# Shaping a nanobody against a bacterial JAB1/MPN/MOV34 protein

The target was a bacterial JAB1/MPN/MOV34 metalloenzyme domain-containing protein: MGSGFLPESMTRELILPRSAWLAMRRHVRRRAPLEACGLLAGRDGRVELVVGVRNAARSPVRYMMNPHDQWRAFNKIEHLGMELLGIYHSHPNGPHQPSATDIREALYSAVQIIWSPRDGDWQAGGFWIEAGHVSEVPLQIVI

The starting binder was a nanobody of 113 residues: QVQLQESGGGLVQPGGSLRLSCAASGTSSLSYFMGWYRQAPGKERELVASINGYGQTIYAESVEGRFTISRDNVKNTLYLQMNSLKPEDTAMYYCRDVSRGSWGQGTQVTVSS

Folding the sequences together gives this model.
């Protein structure tokens, strides 16, 4: 049994300045118990910009990016000459990995960052979702 | 590597219609963020329309009500239906896979009487 999609070895690491990691955490904490979401942009696998967007779903178990915020984010990323490196969202009630909905609705190859509460604080995991398959992406937090 | 190929451009009279297609290959799926951009001579490339994985759409003010973006995830194809075309719509039109940062080569649309 095999998928014709199984990728060759790829660089599956995302470099996050601590300031970017903290910005996402503040955003997801502030929005709990609703899911929060946003975009990560930068160069050469290194995040330089975090853009929080409103969750149009207003839900603790699903996200849907506000289309106006998404559009403004696209314009900003392009104006700054950056690449879209990933997408983040939160699971205020778990799980700490992609949900069935996240996997089913993933239509792209981009790093997914899932924020969830653990031991009284928020933590993040990185994932690659492609053709229904999930693999972990190390998040390298740098100072 | 994803490759994007646009088609469906051409010469059309004002008030006419065209349907642009963008076929994606080298991937099993279109990305979450897909868009159409255009560039007229001497101008910067501008976003015309975008569509996300949930089917939500955004349009530039200048094309709203006349253009419709859609995606077919079975065929891995992005579309732009352009109705009520105006000379100001003359441009090279580009498909973009925003999440992967990929661009197509473009298809020319010329609206002229």
């Amino acid at each position: 049994m095999g998928s014709g999609f199984l990728p060759e070895s790829m660089t599956r690491e995302l470099i996050l300045p601590r300031s970017a990691w903290l910005a996402m955490r503040r955003h997801v904490r502030r929005r709990a118990p609703l899911e929060a979401c946003g975009l990560l942009a930068g160069r050469d696998g290194r995040v330089e910009l975090v853009v929080g967007v409103r969750n149009a779903a207003r839900s603790p178990v699903r996200y849907m990016m506000n289309p106006h915020d998404q559009w403004r984010a696209f314009n900003k990323i392009e104006h700054l000459g950056m690449e879209l490196l990933g997408i983040y969202h939160s699971h205020p009630n778990g799980p700490h990995q992609p949900s069935a909905t996240d996997i089913r609705e993933a239509l792209y190859s981009a790093v997914q960052i899932i924020w969830s509460p653990r031991d009284g604080d928020w933590q993040a995991g990185g994932f690659w979702i492609e053709a229904g398959h999930v693999s972990e992406v190390p998040l390298q937090i740098v100072i | 590597q994803v490759q994007l190929q646009e088609s469906g451009g051409g010469l059309v009279q004002p008030g006419g219609s065209l349907r642009l297609s963008c076929a994606a290959s080298g991937t099993s799926s279109l990305s979450y963020f897909m868009g159409w951009y255009r560039q007229a001579p001497g101008k910067e490339r501008e976003l015309v329309a975008s569509i996300n994985g949930y089917g939500q759409t955004i349009y530039a003010e200048s094309v709203e009500g006349r253009f419709t973006i859609s995606r077919d995830n079975v065929k891995n194809t992005l579309y732009l239906q352009m109705n009520s075309l105006k000379p100001e719509d003359t441009a090279m039109y580009y498909c973009r896979d925003v999440s992967r940062g990929s661009w197509g080569q473009g298809t020319q649309v010329t609206v002229s009487s």

The site combined a helical stretch of the target, including Pro67, Gln70, Trp71, Phe74 and Glu78, with strand residue Leu84 and loops around Met64 and Tyr108. At the outset, the binder's Phe33 sat among mostly hydrophobic side chains, its Leu47 and Ile58 lay against target Trp71, and its Arg96 formed a salt bridge with target Glu78.

All structures and outcomes here were computed, and none was measured in an assay. Numbering runs sequentially along each chain and follows no antibody scheme. Each step mutated the incumbent, the best binder up to that point.

## 1. Phe33Ser + Ile58Val

As a result of Phe33Ser + Ile58Val, predicted affinity decreased. In CDR1, Phe33 had nestled among target Leu39, Met65, Gln70, Phe74, Leu84 and Ile87, while Ile58 in CDR2 had covered target Pro67 and Trp71. The mutant could not be placed reliably. Both mutations removed nonpolar surface, a plausible cost, but their effects could not be separated.

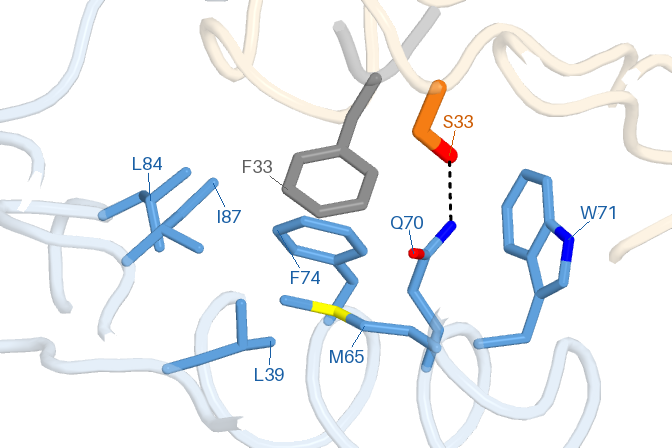
Phe33Ser, with the old side chain in gray, the new in orange, and target residues including Met65, Phe74 and Leu84 in blue. Throughout, dashed lines are the polar contacts of just the one model drawn; some don't hold up in repeat predictions, and the text doesn't count them.

## 2. Ser29Gly + Ser31Asp

Grafting Ser29Gly + Ser31Asp onto the incumbent left its modelled grip about the same. In CDR1, position 29 gave up a faint contact with target Tyr108, and position 31 moved from Tyr108 to target Ser109. Binder Ser50 also lost touch with target Phe74. These changes apparently mattered little in sum, and the starting design stayed.

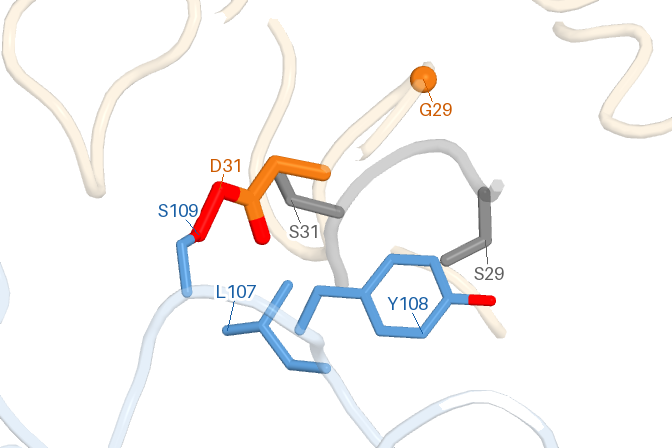
Ser29Gly + Ser31Asp beside target Leu107, Tyr108 and Ser109.

## 3. Ser28Ile + Phe33Tyr

When Ser28Ile + Phe33Tyr was introduced, predicted binding declined. Binder Ser28 had rested on target Phe5, and no dependable structure emerged for the mutant. Tyrosine's hydroxyl may have suited the greasy surroundings of binder position 33 poorly, though Ser28Ile could also have been responsible.

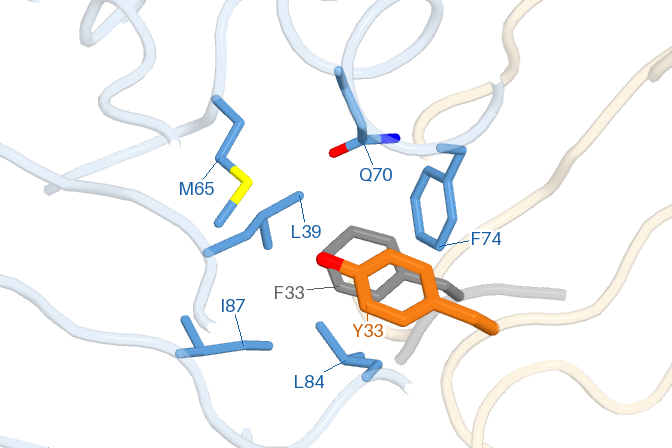
Phe33Tyr with target Leu39, Met65, Phe74, Leu84 and Ile87.

## 4. Tyr54Gln + Val98Pro

On introducing Tyr54Gln + Val98Pro, we saw tighter predicted binding. In CDR2, Tyr54 had contacted target Tyr63, Met64 and Glu105, hydrogen bonding to the last. Gln54 instead bonded to the backbone of target Tyr63. In CDR3, Pro98 kept valine's contact with target Phe74 and added a backbone-to-backbone hydrogen bond with target Leu84. Binder Asn52 also gained packing and a hydrogen bond with target Gln70.

Proline restricts the backbone and may have held CDR3 in a useful shape, although this step did not isolate it. The double mutant became the incumbent.

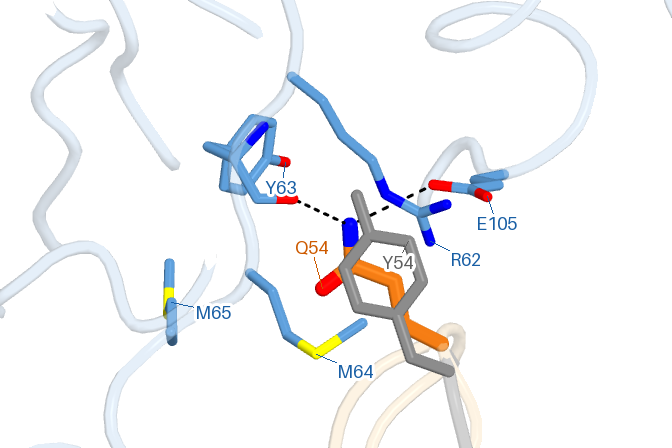
Tyr54Gln near target Tyr63, Met64 and Glu105.

## 5. Gln56Asn

As a result of Gln56Asn, computed affinity fell. Gln56 in CDR2 had lain against target Met64 and hydrogen bonded to the backbone of target Met65. Asparagine carries the same amide on a chain one carbon shorter, which may have positioned it awkwardly. With no trustworthy model of the mutant complex, the cause remained uncertain.

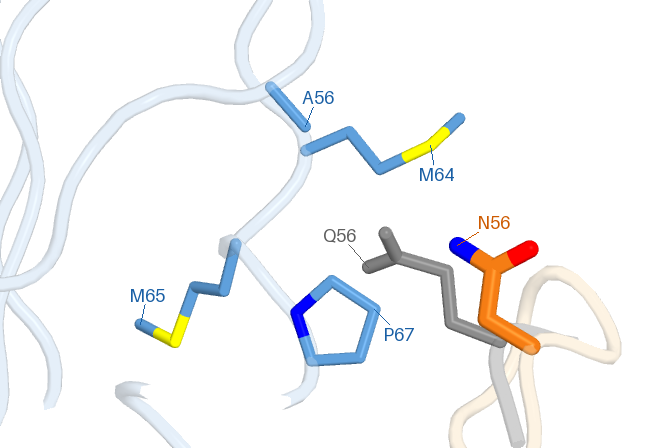
Gln56Asn beside target Met64, Met65 and Pro67.

## 6. Ser99Lys

Grafting Ser99Lys onto the incumbent greatly loosened its predicted grip. Ser99 in CDR3 had fitted against target Leu84 and hydrogen bonded to target Ser109. The mutant's placement was unresolved, but a long, charged lysine probably could not use the space that had held a small hydroxyl side chain.

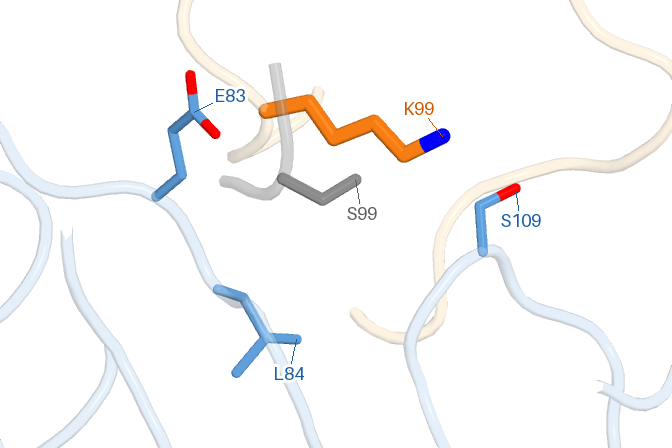
Ser99Lys with target Glu83, Leu84 and Ser109.

## 7. Tyr59Ile + Pro98Val

When Tyr59Ile + Pro98Val was introduced, modelled binding declined. Tyr59 in CDR2 had only grazed target Trp71, and isoleucine made no lasting contact. The restored Val98 still met target Phe74 but lacked the backbone bond to target Leu84.

Binder Asn52 lost its packing against target Gln70, while binder Ile58 and Trp103 picked up target Gln70 and Glu78, respectively. The result was consistent with proline having helped in step 4, though Tyr59Ile clouded the comparison.

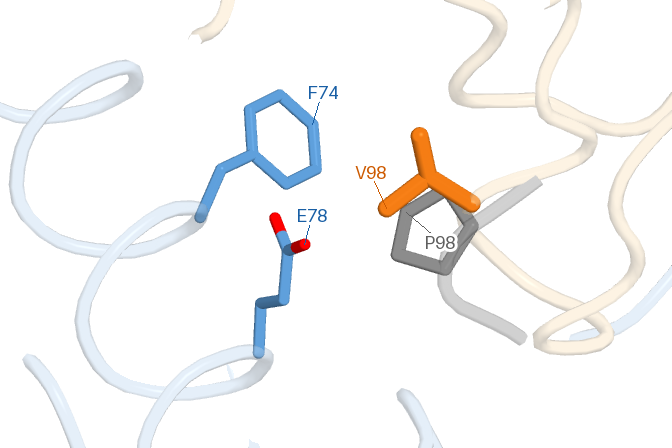
Pro98Val near target Phe74 and Glu78.

## 8. Ser28Asp + Ser31Phe + Phe33Ile

With Ser28Asp + Ser31Phe + Phe33Ile, we saw looser predicted binding. Each CDR1 mutation had a possible cost. Asp28 put a negative charge near target Glu130, which serine had merely brushed. Phe31 traded a hydrogen bond to target Ser109 for contact with target Leu107. Ile33 kept target Gln70 and Phe74 and reached Tyr108, but gave up Leu39, Met65, Leu84 and Ile87. The incumbent from step 4 stayed.

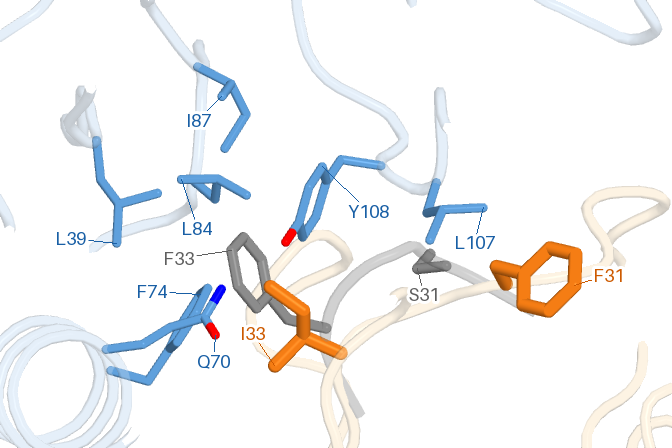
Ser31Phe + Phe33Ile among target Gln70, Phe74, Leu107 and Tyr108.

## 9. Gln54Tyr + Gln56Ser + Pro98Ile

As a result of Gln54Tyr + Gln56Ser + Pro98Ile, predicted affinity dropped sharply. The replaced residues had hydrogen bonded to the target backbone at Tyr63, Met65 and Leu84, respectively. Disturbing these attachments in CDR2 and CDR3 together may have left nothing to compensate, but there was no reliable mutant structure to confirm this.

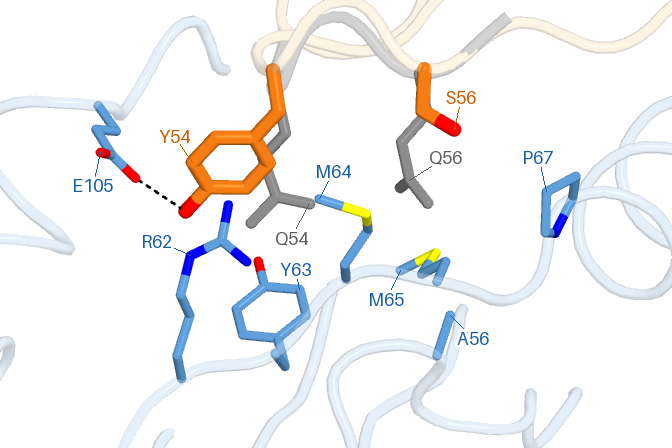
Gln54Tyr + Gln56Ser with target Tyr63, Met64, Met65 and Glu105.

## 10. Phe33Pro + Pro98Met + Arg100Lys

Grafting Phe33Pro + Pro98Met + Arg100Lys onto the incumbent improved its modelled grip. The binder shifted on the target. Pro33 lay against target Trp71 and Phe74, leaving most of phenylalanine's former partners. Met98 gave up the backbone bond to target Leu84 but stretched across target Trp71, Phe74 and Asn75. Neither arginine nor lysine at binder position 100 held a steady contact.

Binder Tyr32 moved from target Ile87 to Phe74 and Leu84, and binder Ser31 reached target Leu107, while binder Ser50 and Asn52 lost some packing. The gain seemed to come from this broad rearrangement of nonpolar contacts and could not be assigned to any one mutation. All three were carried forward.

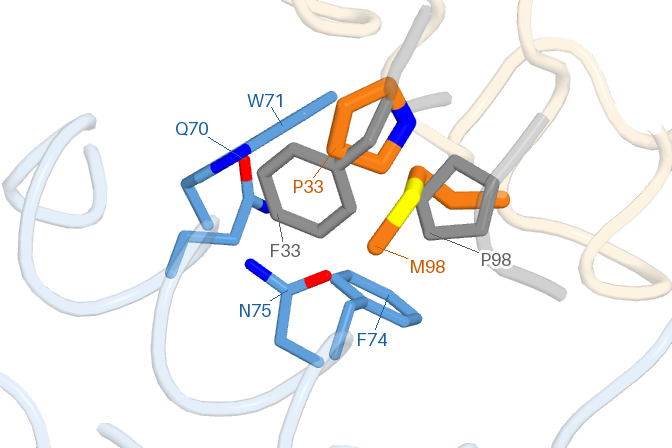
Phe33Pro + Pro98Met, with the old binder laid onto the new pose, beside target Gln70, Trp71, Phe74 and Asn75.

## 11. Ser50Trp

When Ser50Trp was introduced, predicted binding improved. Ser50 in CDR2 had touched only Trp71 on the target, whereas tryptophan spread over Pro67, Gln70 and Trp71. Its broad indole ring probably covered helix surface that serine had left open.

Binder Tyr32 gained a hydrogen bond to the backbone of target Ser109, and binder Pro33 reached target Tyr108. In exchange, binder Tyr37 and Met98 lost target Trp71 and Asn75, respectively. Trp50 joined the incumbent.

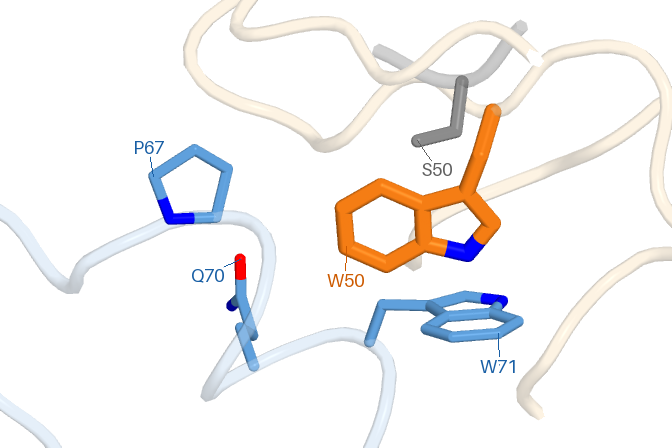
Ser50Trp beside target Pro67, Gln70 and Trp71.

## 12. Ser31Tyr + Gln54Leu + Ile58Trp

On introducing Ser31Tyr + Gln54Leu + Ile58Trp, we saw much looser computed binding. Binder Ser31 had touched target Leu107 and hydrogen bonded to its backbone. Binder Gln54 had only skimmed target Glu105 and Leu107, while binder Ile58 had fitted against target Pro67, His68 and Trp71. The mutant found no convincing placement. Large rings at positions 31 and 58 may have crowded sites that were already filled.

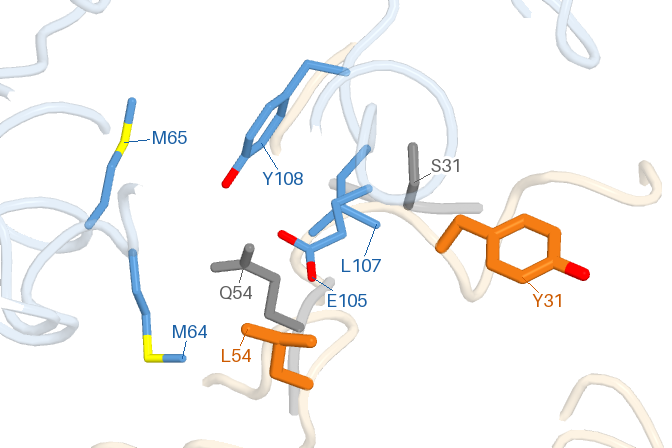
Ser31Tyr + Gln54Leu with target Met64, Glu105, Leu107 and Tyr108.

## 13. Tyr32Phe + Trp50Ser + Gln54Tyr

As a result of Tyr32Phe + Trp50Ser + Gln54Tyr, expected affinity fell steeply. Lacking the hydroxyl, binder Phe32 kept target Phe74 and Tyr108 but lost Leu84 and the bond to the Ser109 backbone. Binder Ser50 again reached only target Trp71, and binder Tyr54 settled against target Met64. Removing Trp50 presumably undid the gain of step 11, and the missing hydrogen bond may have added to the loss.

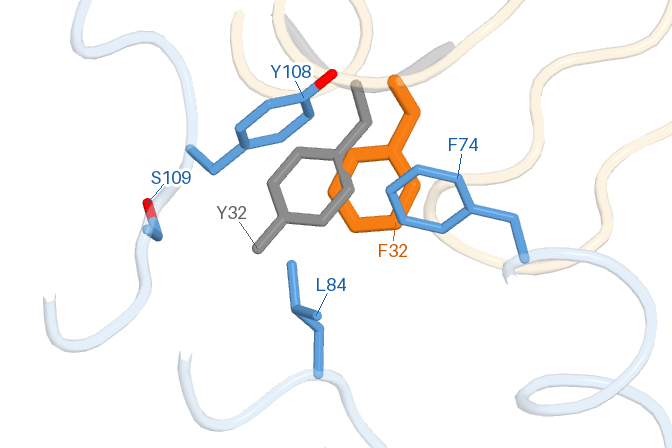
Tyr32Phe among target Phe74, Leu84, Tyr108 and Ser109.

## 14. Ser31Gly + Ile58Gln

Grafting Ser31Gly + Ile58Gln onto the incumbent weakened its predicted grip severely. Binder Gly31 lost the hydrogen bond to target Leu107 and scarcely reached that loop. Binder Gln58 kept target His68 but lost Pro67 and Trp71, suggesting that an amide was a poor substitute on this nonpolar patch. Nearby, binder Gln56 lost its bond to target Met65, although binder Gln54 gained contact with target Met64.

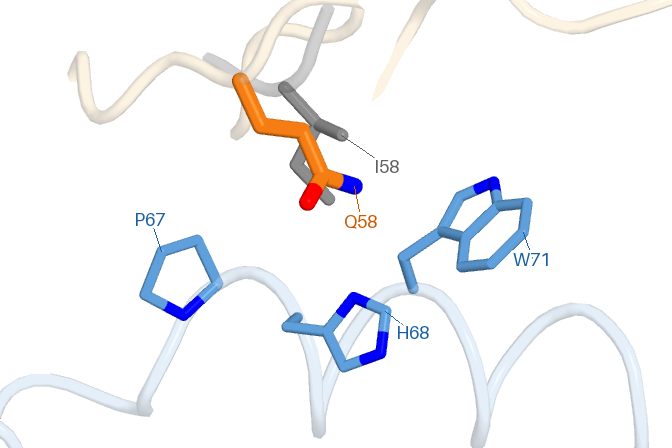
Ile58Gln near target Pro67, His68 and Trp71.

## 15. Gln56Ser

When Gln56Ser was introduced, modelled binding held about steady. Serine kept the contact with target Pro67 but lost Met64 and the bond to the Met65 backbone. Binder Gln54 took over both interactions and also bonded to the backbone of target Tyr63. This compensation may explain why a shorter residue was tolerated here, whereas asparagine had not been in the earlier design of step 5. The incumbent kept Gln56.

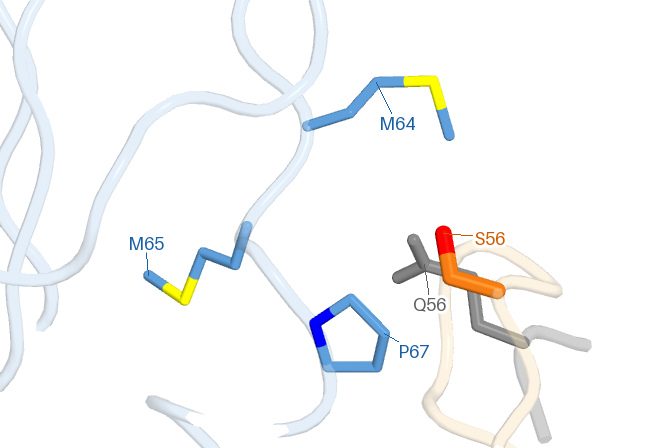
Gln56Ser beside target Met64, Met65 and Pro67.

## 16. Ile58Gln

With Ile58Gln alone, we saw far looser predicted binding. Glutamine still touched target Pro67, His68 and Trp71, so its list of partners did not explain the loss. However, the binder shifted: its Ser31 let go of target Leu107, and its Tyr32 left target Phe74. New contacts from binder Tyr32, Tyr37 and Lys100 did not make up the difference.

Isoleucine probably both matched the nonpolar patch and helped set the binder's orientation. This mutation could therefore have accounted for much of the decline in step 14.

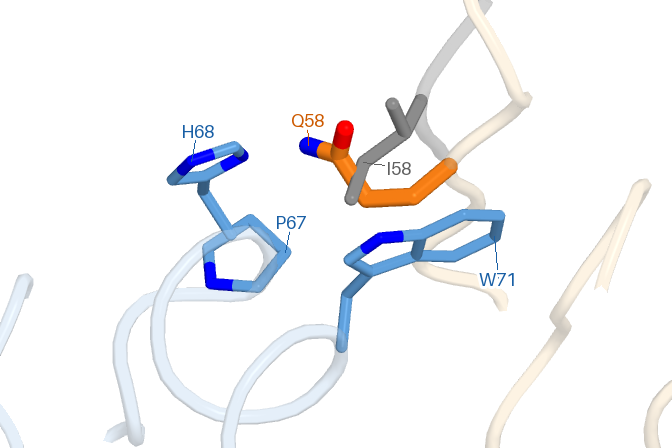
Ile58Gln with target Pro67, His68 and Trp71.

## What the target wanted from a binder

The best design was the incumbent from step 11, carrying Phe33Pro + Ser50Trp + Tyr54Gln + Val98Met + Arg100Lys. It was predicted to bind far better than the starting nanobody, with moderate confidence in the modelled interface.

Its sequence was: QVQLQESGGGLVQPGGSLRLSCAASGTSSLSYPMGWYRQAPGKERELVAWINGQGQTIYAESVEGRFTISRDNVKNTLYLQMNSLKPEDTAMYYCRDMSKGSWGQGTQVTVSS

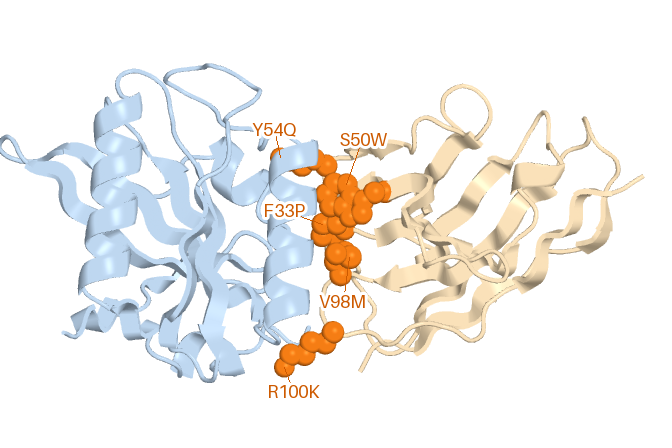
The whole final complex, with the target in pale blue, the binder in pale orange and side chains that differ from the start as orange spheres.

The predictions favored broad nonpolar coverage of the target helix. On the binder, this meant a large aromatic at Trp50 and aliphatic side chains at Leu47 and Ile58, all around target Trp71. Binder Pro33 and Met98, which arrived together, covered target Phe74.

Around that core, the favored design made hydrogen bonds to the backbone of target loops. The binder's small Ser31 reached target Leu107, its Tyr32 reached Ser109, and its Gln56 reached Met65, a role that binder Gln54 could take over. Binder Asn52 and Arg96 paired with target Gln70 and Glu78, although they, like Leu47, were never varied.

The clearest things to avoid were glutamine at binder position 58 and lysine at 99, followed by asparagine at 56, each of which lowered predicted binding on its own. Bulky rings at 31 or 58, loss of the Tyr32 hydroxyl and an acidic residue near target Glu130 also appeared in poorer designs, but only alongside other mutations.